# Designing a minibinder against a TfoX N-terminal domain-containing protein

Target, a TfoX N-terminal domain-containing protein from Bacteroidota: MAVSKDFLNYVLDQLSSWEGIYTKRMFGGVALFQDGLAFAMIAFNVVYLKVDESNIDKFIAQGSTPLKPFKSDEIVKSFYSVPPDVFENSDEFIVWAKESFEIQIKRNQNK

Starting binder: MEYKELYKKLKKLVLKHIKNAKSPILKREYKEMYKEVEEKIKNPEAKNAFEKELVEEFIKALQ

Predicted starting complex, target first:
Amino acid sequence: MAVSKDFLNYVLDQLSSWEGIYTKRMFGGVALFQDGLAFAMIAFNVVYLKVDESNIDKFIAQGSTPLKPFKSDEIVKSFYSVPPDVFENSDEFIVWAKESFEIQIKRNQNK
Amino acid sequence: MEYKELYKKLKKLVLKHIKNAKSPILKREYKEMYKEVEEKIKNPEAKNAFEKELVEEFIKALQ
Repeated sequence: MAVSKDFLNYVLDQLSSWEGIYTKRMFGGVALFQDGLAFAMIAFNVVYLKVDESNIDKFIAQGSTPLKPFKSDEIVKSFYSVPPDVFENSDEFIVWAKESFEIQIKRNQNK
Repeated sequence: MEYKELYKKLKKLVLKHIKNAKSPILKREYKEMYKEVEEKIKNPEAKNAFEKELVEEFIKALQ
């Protein structure tokens, strides 16, 4: 699930007005964290955001697809690709990313 | 469920997929995952909730 340094830097630049983001390498990809909670995964030079029933419909409506870690039918259902139009607009990308962060806040509180 | 038990479950699934892989490229991808899973079992690090979540997602994907 390789990620180039140039792509990672571009993603972090797009999120730069949202302070406190840090990264951790996981399974050949990169996870993006805020306050100890991962809200995003970067794999194959694509950004994936955490989804649940609160936000998944807008991803699907714009043609987003789930993370596929292998060249097969297997998918990771709770992470969907960020639409290109959203990714290219840093203000909008941050809105979507913060929604994914809220999902992870709720998951952490309910444990 | 402990992280080590989750990684052992993932290891078994990945091994099954290595044996059944229909292309050399796919077999190589599963072997890379197997190698990472074995390293995590042998050299446990501080674990976090997202790592557990991601391992569980891979298990579901491979079942």

All structures and binding effects here are computed predictions, not laboratory measurements.

## Mutant 1

Q: Should changing binder histidine 17 to arginine, methionine 33 to valine and glutamate 36 to tryptophan improve binding?

A: No, predicted binding falls. The original residues hydrogen-bond to target Glu74, touch target Phe70 and hydrogen-bond to target Phe27's backbone, respectively. The mutant cannot be placed reliably, so the cause is unclear. The starting binder remains the parent, the best design so far.

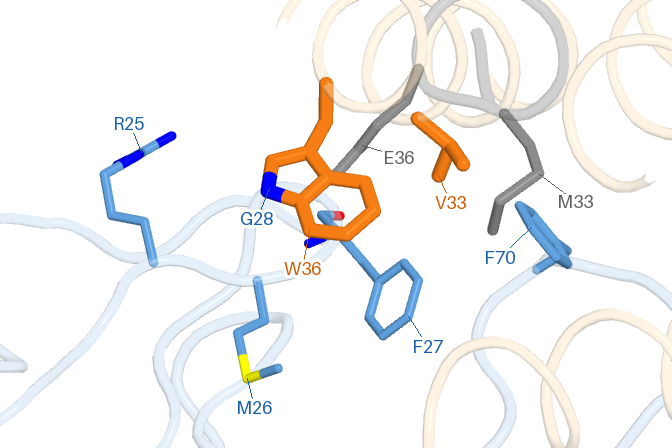
Glutamate 36 to tryptophan and methionine 33 to valine near target Phe27 and Phe70, with old side chains gray, new ones orange and target residues blue. The close-ups each come from a single predicted structure, whose polar contacts are dashed; some don't hold up in repeat predictions, and the text doesn't count them.

## Mutant 2

Q: Does the glutamate 57 to aspartate mutant lose affinity?

A: No, it gains predicted affinity and becomes the parent. This third-helix position gives up touching target Val76, keeps its hydrogen bond to Ser78 and gains salt bridges with Lys50 and Arg107. The shorter side chain apparently positions its charge better.

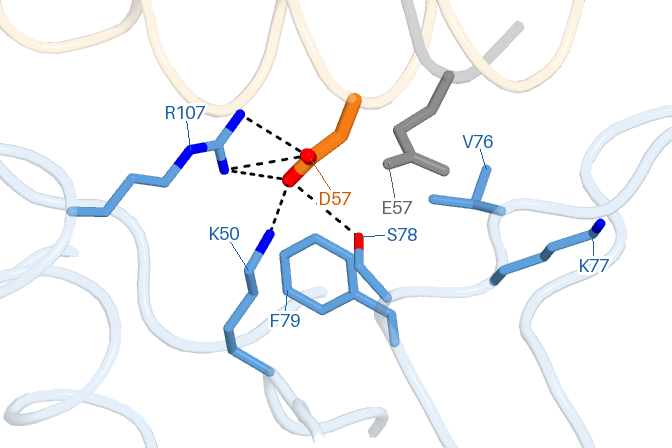
Glutamate 57 to aspartate, with target Lys50, Ser78 and Arg107.

## Mutant 3

Q: With leucine 10 to tryptophan, glutamate 29 to tyrosine and glutamate 56 to methionine, does the binder hold on as well?

A: No, its predicted hold is far weaker. The binder shifts: Tyr29 leaves target Phe70 and Lys71 for Ala2, Gly28 and Phe44, while Trp10 reaches target Phe70. Met56 loses the salt bridges to target Arg107 and Lys111. Added bulk and lost charge may both contribute.

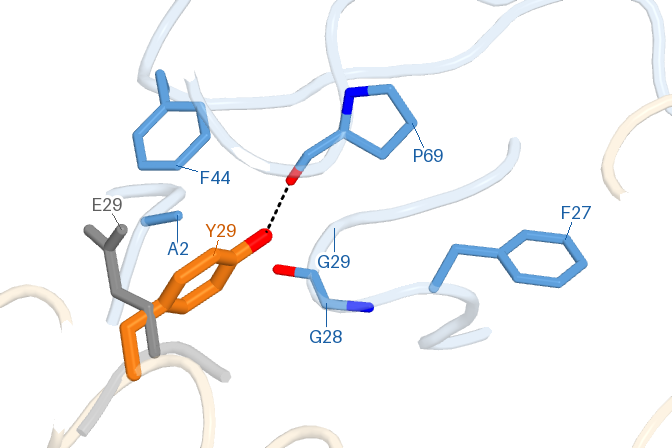
Glutamate 29 to tyrosine near target Ala2, Gly28 and Phe44, with the old binder overlaid on the new pose.

## Mutant 4

Q: Might glutamate 51 to valine, aspartate 57 to tyrosine and leucine 62 to aspartate make a weaker binder?

A: Yes, far weaker in the prediction, with no reliable placement. The substitutions remove acids paired with target Lys24, Lys50 and Arg107, and put a charge where leucine touched target Phe70 and Glu74. Any of these could hurt.

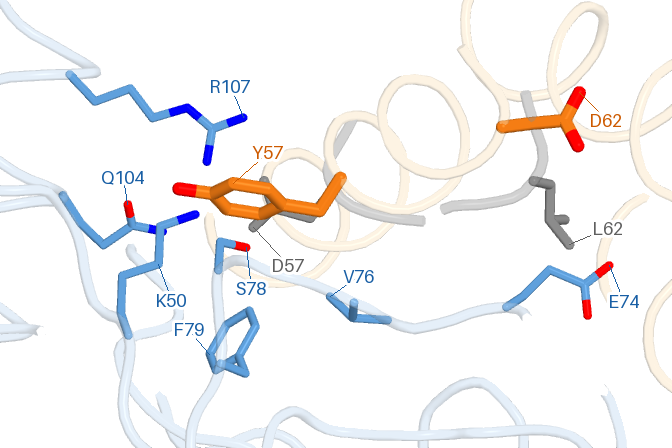
Aspartate 57 to tyrosine and leucine 62 to aspartate, overlaid on the parent's pose near target Lys50, Glu74 and Arg107.

## Mutant 5

Q: Should aspartate 57 to methionine be considered a gain-of-binding substitution?

A: No, predicted binding drops sharply, and no dependable complex emerges. Uncharged methionine cannot form salt bridges with target Lys50 and Arg107, which suggests those pairings anchor the third helix.

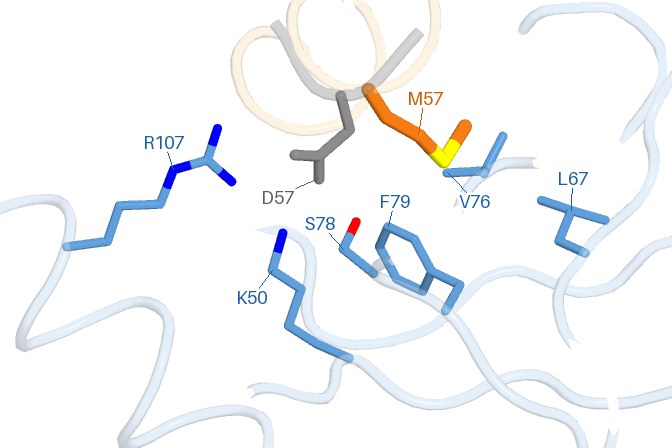
Aspartate 57 to methionine, overlaid on the parent's pose near target Lys50 and Arg107.

## Mutant 6

Q: Does the tyrosine 7 to serine mutant lose affinity?

A: No, predicted affinity is roughly preserved, and the parent stays. Serine loses this first-helix position's contact with target Phe27, perhaps harmlessly because other binder residues also cover that ring.

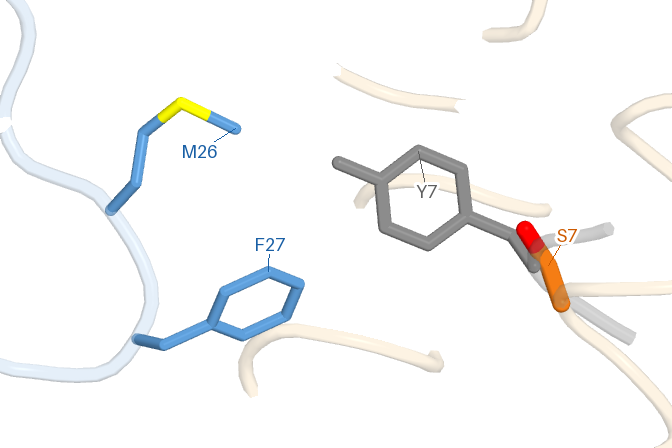
Tyrosine 7 to serine, with target Met26 and Phe27.

## Mutant 7

Q: After glutamate 36 to arginine, does the binder hold on as well?

A: Yes, it is predicted to hold even better and becomes the parent. This second-helix position still touches target Phe27 and adds Gly28, but loses Met26 and a backbone hydrogen bond. Elsewhere, binder Glu53 gains a salt bridge with target Arg107. The local contacts do not clearly explain the gain.

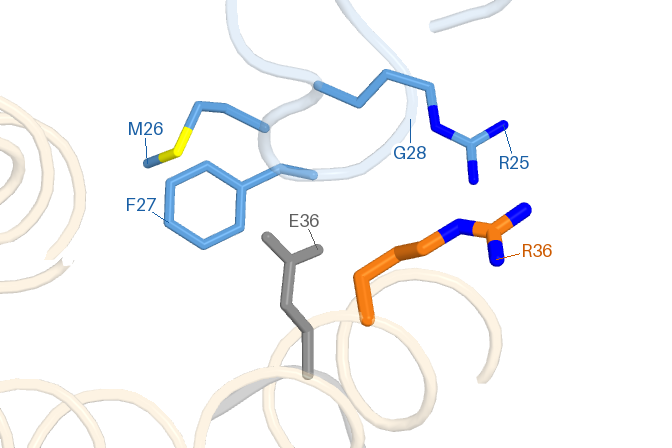
Glutamate 36 to arginine, with target Met26, Phe27 and Gly28.

## Mutant 8

Q: Could you tell me whether isoleucine 25 to glutamate, phenylalanine 50 to glycine and glutamate 53 to aspartate weaken binding?

A: Predicted binding is stronger, in fact, and all three carry forward. Binder Glu25 adds a salt bridge to target Lys71. Gly50 hydrogen-bonds backbone to backbone with target Gly36, where phenylalanine only rested. Asp53 keeps target Arg107, trades a hydrogen bond with Gln104 for one with Asn108, and pairs with Lys111. No substitution can be credited alone.

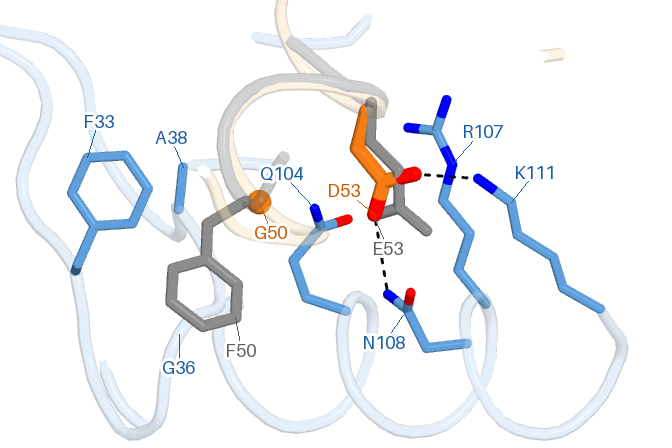
Glutamate 53 to aspartate and phenylalanine 50 to glycine, with target Gly36, Arg107 and Lys111.

## Mutant 9

Q: Should asparagine 48 to aspartate count as a gain in binding?

A: No, the predicted effect is neutral, and the parent stays. This loop residue goes from grazing the target to hydrogen-bonding with its Tyr22 and pairing with its Lys24. The cost of shedding water may offset those bonds.

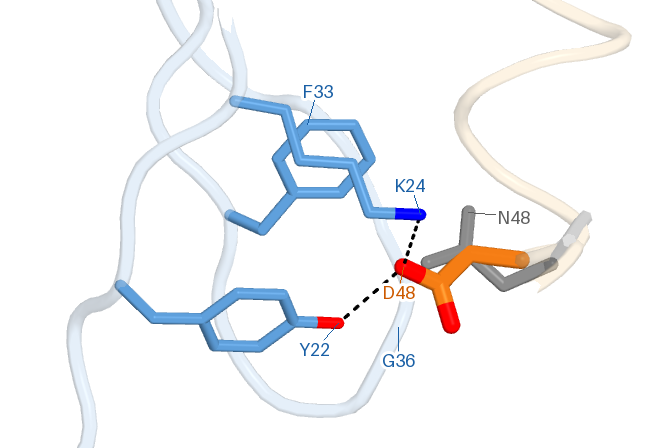
Asparagine 48 to aspartate, with target Tyr22 and Lys24.

## Mutant 10

Q: Do methionine 33 to leucine, arginine 36 to glutamate and valine 55 to alanine cost affinity?

A: No, predicted affinity rises, making this the parent. Leu33 keeps methionine's contacts with target Phe27 and Phe70, and position 55 stays peripheral. The restored Glu36 hydrogen-bonds to the target backbone at Phe27 and Gly28, while binder Leu54 gains contact with Phe27. Since arginine was favored when tested alone, the reversal need not be what helps.

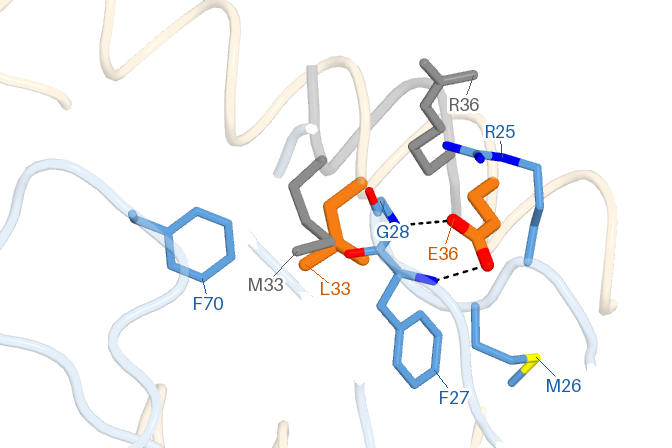
Arginine 36 to glutamate and methionine 33 to leucine, with target Phe27, Gly28 and Phe70.

## Mutant 11

Q: Does the binder keep its hold with leucine 10 to phenylalanine, glycine 50 to asparagine and leucine 62 to arginine?

A: No, its modelled hold is much poorer. Arg62 loses leucine's packing against target Phe70, which now meets binder Phe10 and its first-helix neighbors. Asn50 still bonds to target Gly36, but binder Glu29 loses its bond to the target backbone. Rearrangement around target Phe70 may be responsible.

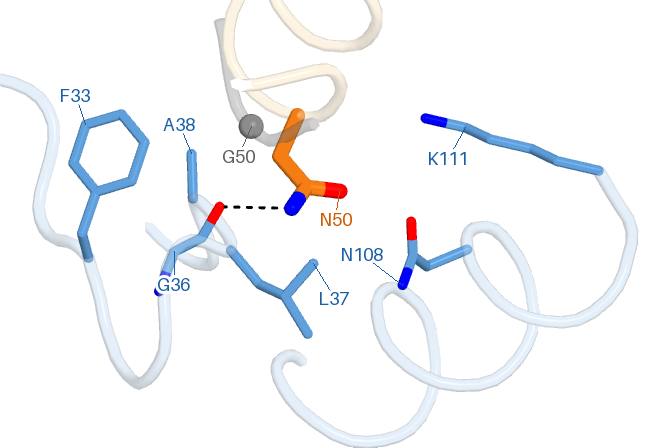
Glycine 50 to asparagine, with target Gly36 and Leu37.

## Mutant 12

Q: Might asparagine 48 to aspartate weaken the current parent?

A: It is predicted to be about equivalent, and is not kept. Aspartate again adds bonds to target Tyr22 and Lys24, while binder Asp57 loses its hydrogen bond to target Ser78. Extra contacts need not improve a design.

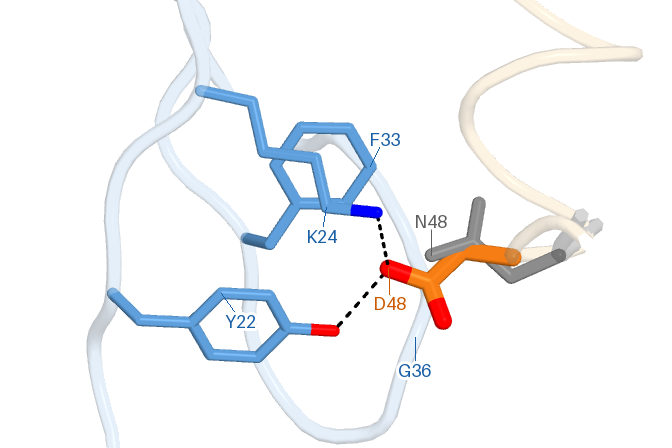
Asparagine 48 to aspartate, with target Tyr22, Lys24 and Phe33.

## Mutant 13

Q: Is leucine 10 to valine a gain-of-binding substitution?

A: No, predicted binding is about unchanged, and leucine stays. The shorter valine scarcely reaches target Phe27, suggesting that this first-helix contact is dispensable.

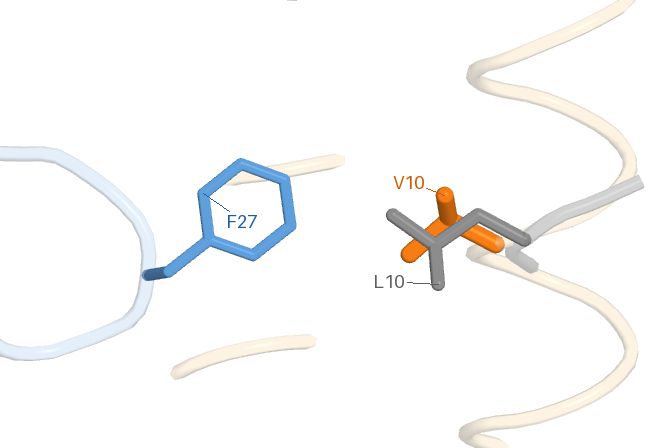
Leucine 10 to valine, with target Phe27.

## Mutant 14

Q: Does the aspartate 53 to lysine mutant lose affinity?

A: Yes, predicted affinity falls. The backbone hydrogen bond to target Arg107 survives, but salt bridges with Arg107 and Lys111 give way to neighboring positive charges, which probably repel.

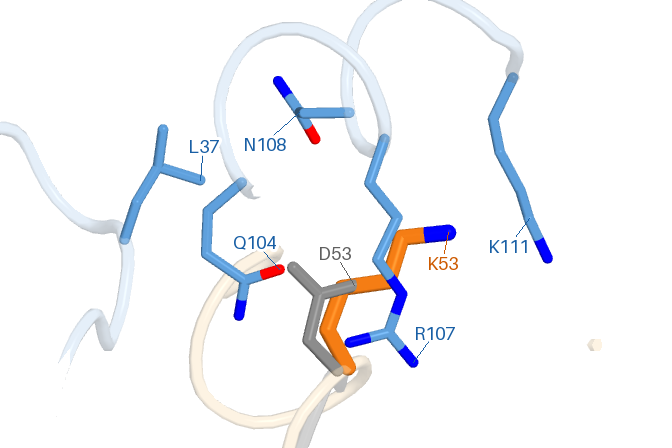
Aspartate 53 to lysine, with target Arg107, Asn108 and Lys111.

## Mutant 15

Q: With glutamate 25 to lysine, alanine 55 to lysine and glutamate 56 to phenylalanine, does the binder hold on as before?

A: No, it is expected to hold far less well. Lys25 faces a like charge in target Lys71, Lys55 presses against target Met26 and Phe27, and Phe56 forfeits the salt bridges to target Arg107 and Lys111. Poorer charge matching is a plausible cause.

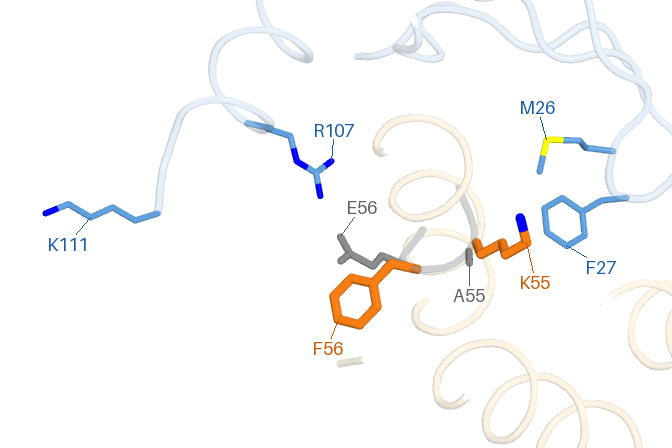
Alanine 55 to lysine and glutamate 56 to phenylalanine, with target Met26, Phe27, Arg107 and Lys111.

## Mutant 16

Q: I wonder, do glutamate 36 to phenylalanine, alanine 49 to leucine and glycine 50 to asparagine make a weaker binder?

A: Yes, weaker by prediction. Phe36 still touches target Met26 and Phe27 but loses glutamate's hydrogen bonds to the target backbone. Leu49 remains marginal, and Asn50 keeps the backbone bond with target Gly36. The lost bonds may matter, though no substitution is isolated.

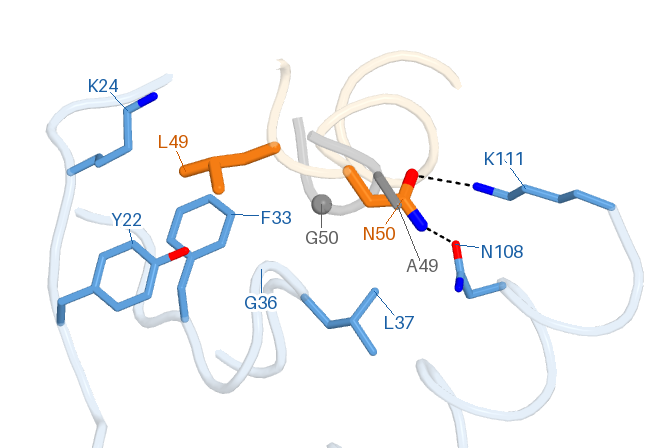
Glycine 50 to asparagine and alanine 49 to leucine, with target Gly36 and Leu37.

## Mutant 17

Q: Should glutamate 25 to glutamine be considered a gain in binding?

A: No, predicted binding is similar, and glutamate stays. Glutamine still lies against target Lys71 without the salt bridge, so that pairing apparently adds little.

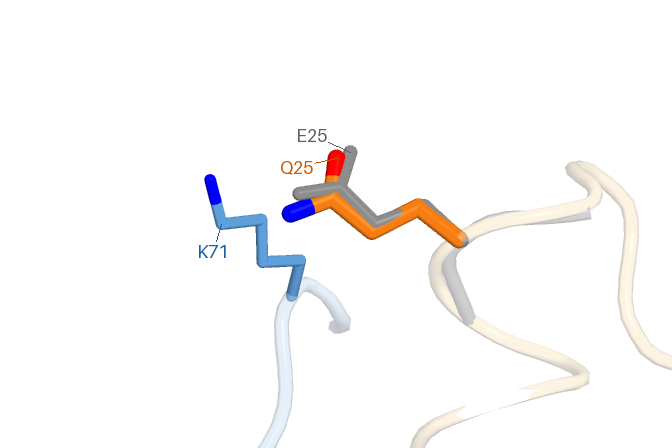
Glutamate 25 to glutamine, with target Lys71.

## Mutant 18

Q: Does the leucine 54 to alanine mutant lose affinity?

A: Yes, computed affinity declines. From the third helix, leucine fills a hydrophobic patch formed by target Met26, Phe27, Ala38, Met41 and Phe79. Alanine reaches only Phe27, probably leaving a gap.

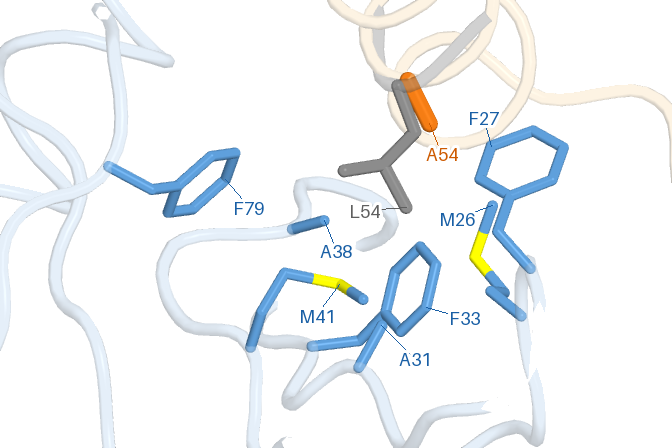
Leucine 54 to alanine, with target Met26, Phe27, Ala38, Met41 and Phe79.

## What this target wants

The best design is mutant 10, predicted to bind far better than the start: MEYKELYKKLKKLVLKHIKNAKSPELKREYKELYKEVEEKIKNPEAKNAGEKDLAEDFIKALQ

It carries isoleucine 25 to glutamate, methionine 33 to leucine, phenylalanine 50 to glycine, glutamate 53 to aspartate, valine 55 to alanine and glutamate 57 to aspartate.

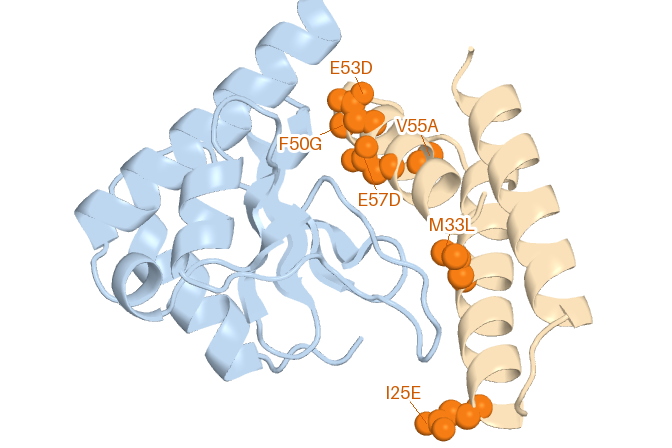
The final complex, with the target pale blue, the binder pale orange and changed side chains as orange spheres.

The predictions favor an acidic third helix facing target Lys50, Arg107 and Lys111. The evidence is clearest for binder Asp57 and Asp53, since Glu56 is changed only in combinations. They also favor a substantial hydrophobic side chain at binder position 54. In the final model, binder Leu33, Phe58 and Leu62 extend the nonpolar packing around target Phe27 and Phe70, while binder Glu29, Glu36 and Gly50 bond to the target backbone.

Binder positions 7, 10, 25 and 48 tolerate the single substitutions tried, and position 36 accepts glutamate or arginine. The predictions disfavor removing the acids at 53 or 57 and shrinking Leu54. Less certainly, because the evidence comes from combined substitutions, they disfavor aromatic residues at 10 or 36 and a charge at 62.